# Substitutions in a minibinder against an *Acinetobacter baumannii* protein

The target was a zinc ribbon domain-containing protein from *Acinetobacter baumannii*, or possibly one domain of it.

Target sequence: MAVFFAVVGKIAGPSKPEKVASSQETTQDASVTSEPTKKENWINHVSKDEMRGTETRATRTISTNEADFEFPYNGGSNLVLTVRKGNGGTDLILNITKGQFICSSFDGCKVNFKFDSGKIQTVTMVGSDTHDTDILFVESEKTTKMLIQKLKESKKLIIEPSFFQEGTKQFTFDVEGFQEP

Starting minibinder: MKSFEIELNGKKYLALVDKEGDSYHILIFLVEGGEATFLFASEIPEDELSEDFEEMYEQIKEIIEEYLQ

Backbone model:
Amino acid sequence: MAVFFAVVGKIAGPSKPEKVASSQETTQDASVTSEPTKKENWINHVSKDEMRGTETRATRTISTNEADFEFPYNGGSNLVLTVRKGNGGTDLILNITKGQFICSSFDGCKVNFKFDSGKIQTVTMVGSDTHDTDILFVESEKTTKMLIQKLKESKKLIIEPSFFQEGTKQFTFDVEGFQEP
Amino acid sequence: MKSFEIELNGKKYLALVDKEGDSYHILIFLVEGGEATFLFASEIPEDELSEDFEEMYEQIKEIIEEYLQ
């Protein structure tokens, strides 16, 4: 297997070196808390279809915590948040790494979102056309646009979906640094 | 999107695998204390990564092992 080495993670180790060694330290320690480490909450990707002249842009972040599910989904589960812009518009997508979202064809899947210390917003989501139980899409373009604007303005997001036989679980995201793809 | 939990040398890794066009886009996270930290991304042509779940798992495990060298 040929694997191209694209080391994308440029997040250095601890942001606060403790050693007293250089003349640069005196100025920066006294008045500046600058960090050599950059926090990368969002992982960007561009996929191109050169034959059709189309392009998909996506940005993705993963929850900072895991939810605990029972067998067979035990061992920790993460929620993944994706904003994807393609030829047909923009989607806001949730994936769960272990577990099954519960979604009703009558009521849709109601998922709670809370940005920073703001009010809880109940978002209507829908499953895929192929009935996969580990993916949800925000149903309406209007709601997608509103959520994208909130992501631009926020540092923290809590998302609370419902899961088959597991009730609701809360997933926290560091959303600072979001840029619309 | 497929996800794989891979344990190597007592550490837990999470791989997220999406097929986009003619390629797989793979994200690798280190999971410690329930917290996921992004390590690297890889892009692999679709004919170079098996669609078989067990074979794909072993290939991704090899990718992570190579990164850790």

All structures and binding outcomes here were computed, and none was tested by experiment.

## 1. H25F

The predicted affinity conferred by H25F exceeded that of the starting design. Binder H25, on strand 3, had packed against target H45, and phenylalanine kept that contact in a shifted pose. A larger, nonpolar ring may lie more favorably against the target's imidazole, with no polar atoms to strip of water. H25F became the running best.

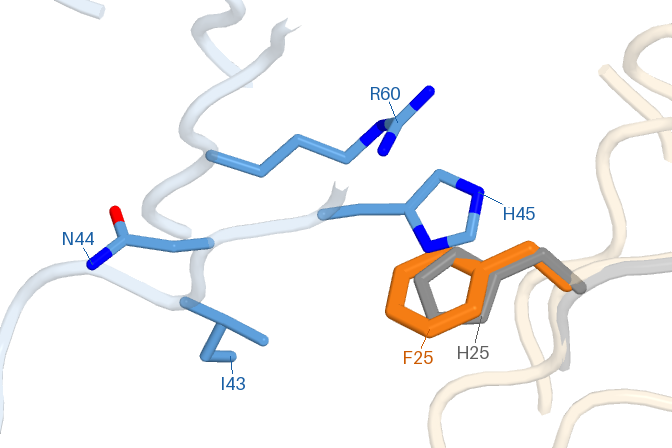
H25F with target I43, N44, H45 and R60, showing the old side chain in gray, the new one in orange and target residues in blue. Dashes in these pictures mark polar contacts in a single prediction; the text counts only contacts that most of the models share.

## 2. L14M

There was reason to expect that L14M weakened binding. Leucine on binder strand 2 had rested against target N78 and T97. As the pose moved, methionine kept T97 but exchanged N78 for I62. Branched leucine may fill this site better than a long, flexible chain. L14 was retained.

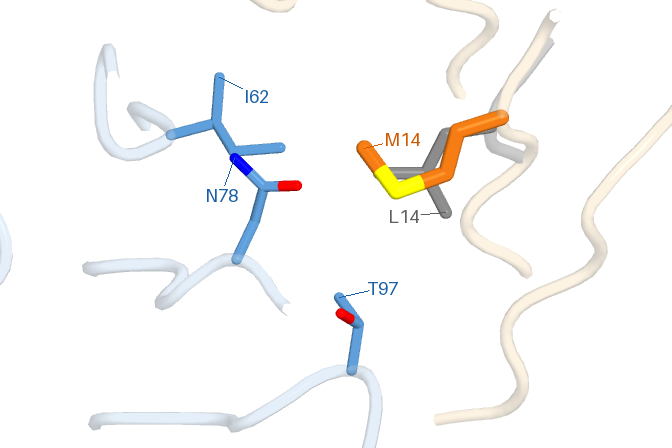
L14M with target I62, N78 and T97.

## 3. E20F

The E20F variant was predicted to bind the target far worse. In the running best, E20 on strand 2 packed against target S47 and formed a salt bridge with R60. The variant could not be placed reliably on the target, so its contacts were unknown. Losing the charge pair may have gone uncompensated among these neighboring residues. The variant was discarded.

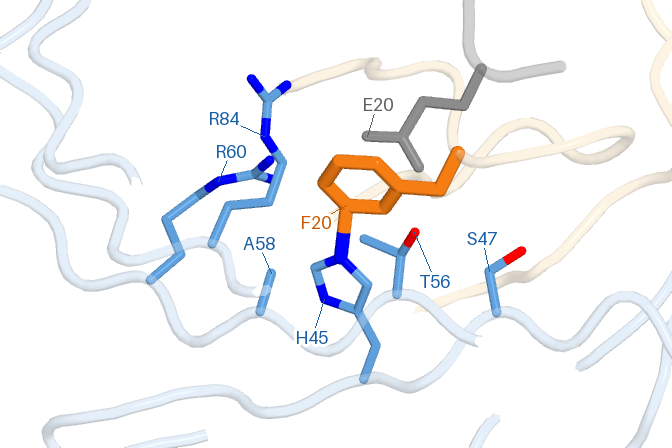
E20F with target H45, S47, T56, A58, R60 and R84.

## 4. F29W

Variant F29W was computed to be affinity-lowering. Binder F29, on strand 3, had lain across target I43 and I62, whereas tryptophan reached only I62. The binder also moved, and its M1 lost contact with target V80. The indole was probably too bulky to sit evenly on this hydrophobic patch, and F29 stayed.

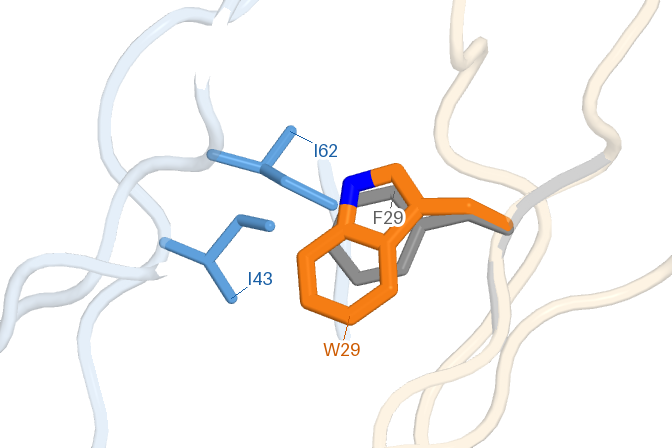
F29W with target I43 and I62, the old binder superimposed on the new pose.

## 5. E20Y + L39Y + A41K + I44G

Relative to the running best, E20Y + L39Y + A41K + I44G was predicted to bind worse. Binder Y20 replaced the salt bridge to target R60 with a hydrogen bond and packed against H45, S47 and T56. On binder strand 4, position 41 went from grazing target I11 to hydrogen bonding with the backbone of target N44. Binder positions 39 and 44 had no lasting contact before or after.

The added contacts did not explain the decline. Glycine may have destabilized the strand, but no single substitution could be blamed, and none was kept.

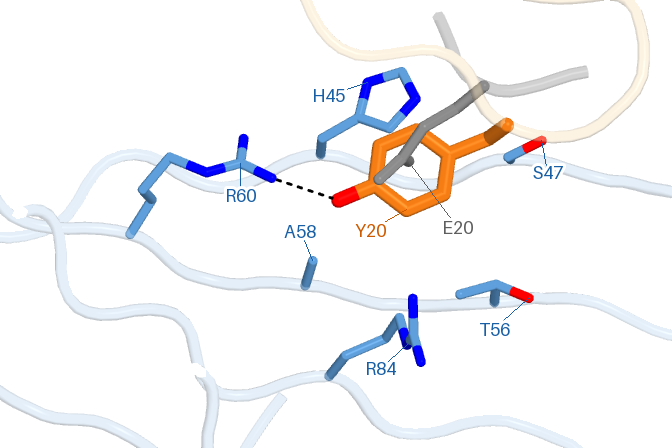
E20Y with target H45, S47, T56, A58, R60 and R84.

## 6. L27W

With L27W, the modelled hold of the binder on the target loosened greatly. Leucine on strand 3 had packed against target I43 and R60. Tryptophan touched both and also reached H45, but the pose changed. The large ring may have disturbed the fit of neighboring side chains, at a cost greater than its extra contact was worth. L27 remained.

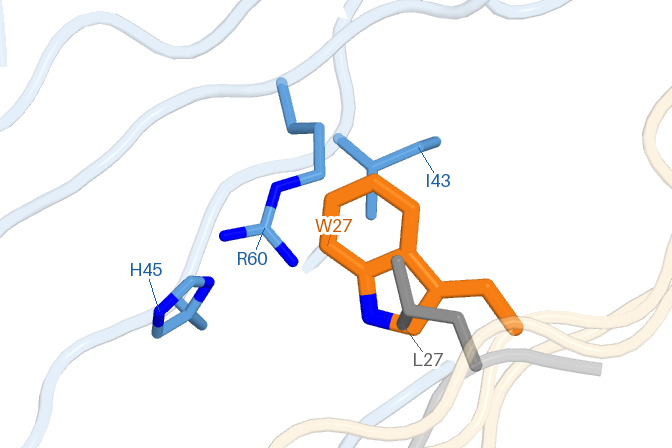
L27W with target I43, H45 and R60.

## 7. K12H

The predicted affinity conferred by K12H trailed that of the running best. Lysine on strand 2 had formed a salt bridge with target E66 and a hydrogen bond to the backbone of G75. Histidine made no steady contact. Being shorter and mostly neutral, it probably lacked the reach and charge to engage these target loops. K12 was kept.

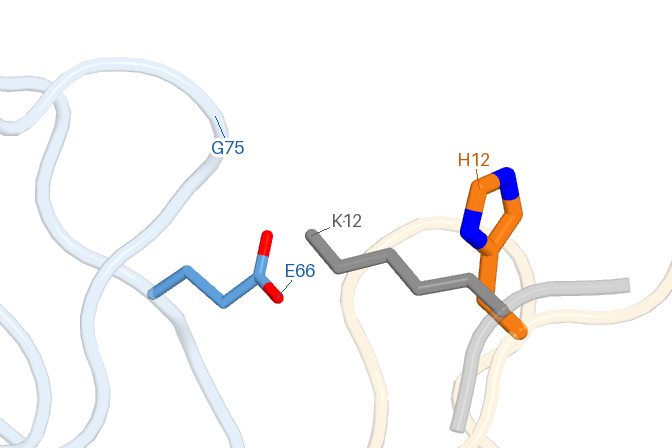
K12H with target E66 and G75.

## 8. D18Y + E20F + V31I + A36V

There was reason to expect that D18Y + E20F + V31I + A36V strengthened binding. On strand 2, both salt bridges to target R60 gave way to packing: Y18 lay against R60, and F20 against H45, S47, T56 and R60. Binder I31 brushed target E66, as valine had, and now also N78. Binder V36 kept alanine's contact with target I62. In the adjusted pose, binder E43 gained a hydrogen bond to target H45, while M1 left target V80.

Arginine's flat, charged end can stack against aromatic rings, so Y18 and F20 may have formed a joint surface for it. E20F alone had fared far worse, which showed that its effect depended on its companions, although their separate contributions were unresolved. All four substitutions entered the running best.

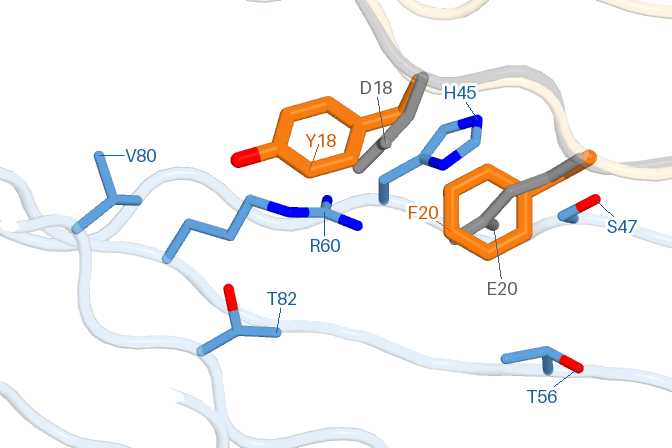
E20F and D18Y with target H45, S47, T56, R60, V80 and T82, the old binder superimposed on the new pose.

## 9. F53I

The F53I variant was predicted to bind the target about as well as the running best. Position 53 lay in the binder's helix, where neither side chain made sustained contact with the target. This probably explained why exchanging one hydrophobic residue for another mattered little, despite a shift in pose. F53 was left in place.

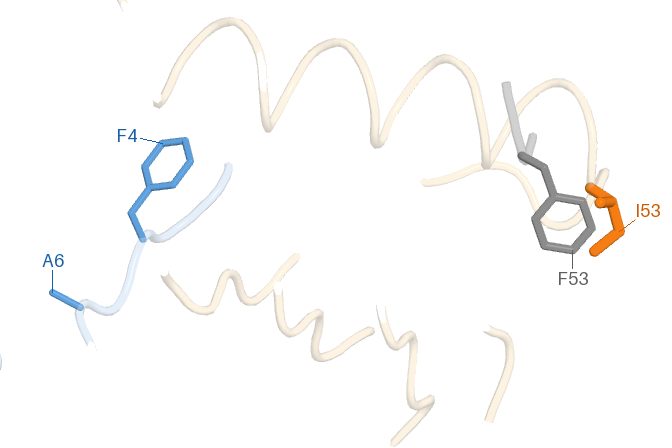
F53I with target F4 and A6.

## 10. G21E

Variant G21E was computed to be affinity-enhancing. Glycine in this binder loop had grazed target S47, whereas glutamate just reached target R52. The pose moved, and binder F20 stopped packing against target R60. Attraction between glutamate and R52 may have helped, but so slight a contact left the explanation uncertain. G21E was carried forward.

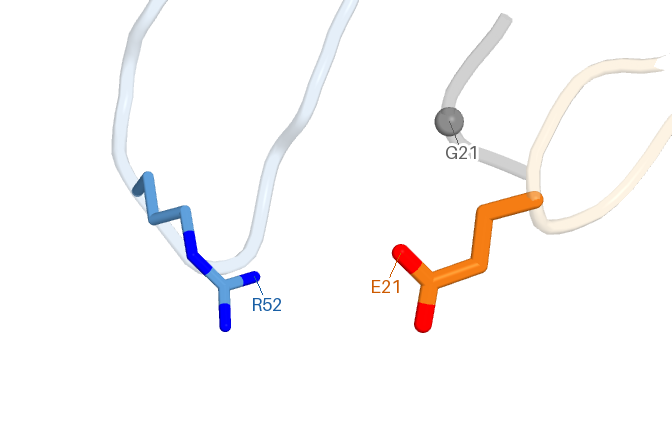
G21E with target R52.

## 11. F38D

Relative to the running best, F38D was predicted to bind far worse. Phenylalanine on strand 4 had packed against target I43, and with aspartate no dependable bound arrangement emerged. A short, charged side chain would leave the isoleucine less covered and would be costly to bury beside it. F38 was retained.

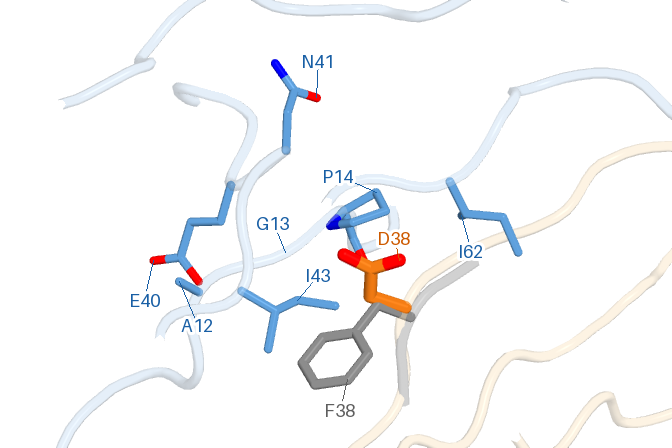
F38D with target A12, G13, P14, E40, N41, I43 and I62, the variant superimposed on the earlier design's pose.

## 12. M1L

With M1L, the binder's predicted hold on the target loosened. Both side chains at the N terminus packed against target N95, so the local contact offered no explanation. Elsewhere, binder I31 settled against target E66 and binder L14 lost target T97. That rearrangement may have been unfavorable overall. M1 stayed.

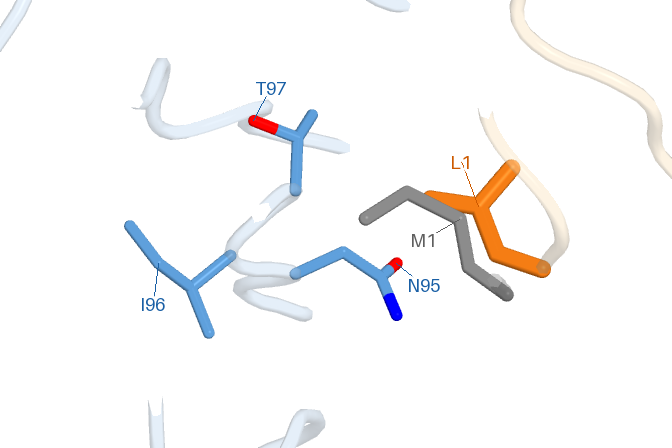
M1L with target N95, I96 and T97.

## 13. I63M

The predicted affinity conferred by I63M roughly equaled that of the running best. Neither residue at this helix position engaged the target steadily. The pose shifted and binder I31 came to pack against target E66, with no evident benefit. The substitution was not adopted.

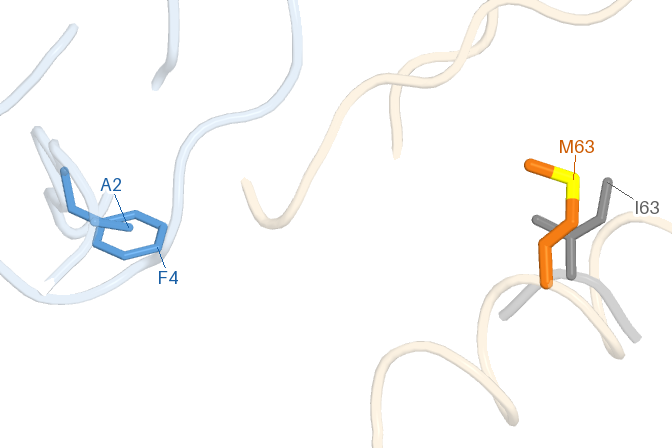
I63M with target A2 and F4.

## 14. L16I + E21D + F40L + E43I

There was reason to expect that L16I + E21D + F40L + E43I made binding weaker. Binder position 16, on strand 2, switched from target V80 to T97. Binder D21 lay close to the like charge of target D49, whereas glutamate had approached R52. On strand 4, position 40 traded a glancing contact with target I11 for one with target F4. Isoleucine at binder position 43 lost glutamate's hydrogen bond to target H45 and only brushed target V3, F4 and H45. Binder M1 gained target T97 as L14 lost it, and I31 packed against target E66.

Charge repulsion, the lost hydrogen bond and the departure from V80 were all plausible costs, but they could not be separated. The running best was unchanged.

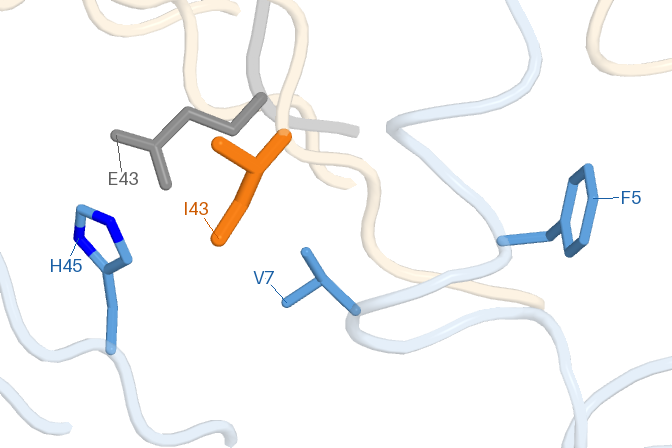
E43I with target F5, V7 and H45.

## 15. Y18Q

The Y18Q variant was predicted to bind the target far worse. Tyrosine had packed against target R60, whereas glutamine formed a hydrogen bond with it in an altered pose. Since only this residue changed, the result suggested that, with F20 present, the ring's broad contact with the arginine was worth more than a polar link. Y18 was kept.

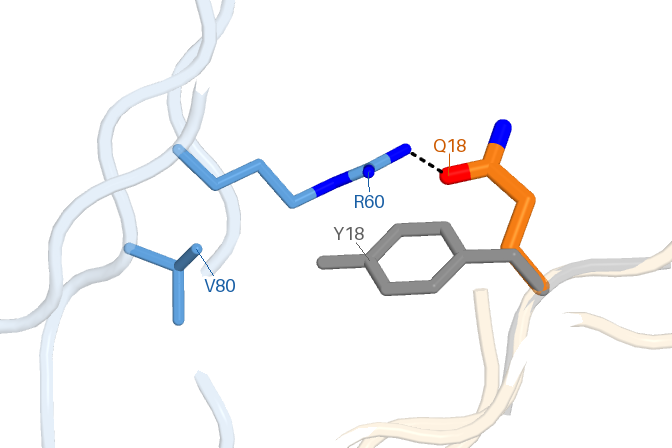
Y18Q with target R60 and V80.

## The best design and what the predictions favored

The best design carried D18Y + E20F + G21E + H25F + V31I + A36V. Its interface was modelled with confidence, and it was predicted to bind far better than the starting design.

Final sequence: MKSFEIELNGKKYLALVYKFEDSYFILIFLIEGGEVTFLFASEIPEDELSEDFEEMYEQIKEIIEEYLQ

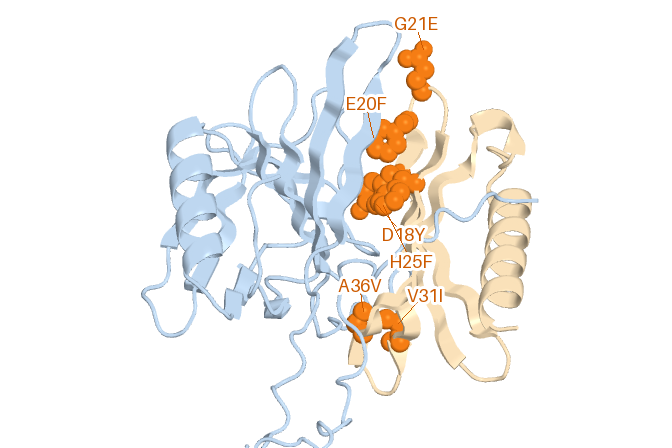
The final complex, with the target in pale blue, the binder in pale orange and side chains that differ from the start as orange spheres.

The predictions favored closely fitted hydrophobic side chains over the target's strands. Binder L27, F29 and F38 covered target I43, while F29 and V36 covered I62. Binder L14 lay against target N78 and T97, L16 against V80, and M1 against N95. Around target H45, S47 and R60, the favored residues were aromatic: F25, and F20 accompanied by Y18.

Polar contacts completed the modelled interface. Position 12 favored a long, positive side chain for target E66 and G75, and position 21 favored glutamate over glycine near target R52. Binder E5 paired with target K98, S3 bonded to the backbone of T97, and E43 bonded to H45, although these residues were never tested individually.

The predictions argued against tryptophan at binder positions 27 and 29, aspartate at 38, methionine at 14, leucine at 1, and glutamine in place of Y18. They also disfavored introducing F20 on its own, while hydrophobic exchanges at helix positions 53 and 63 offered no gain.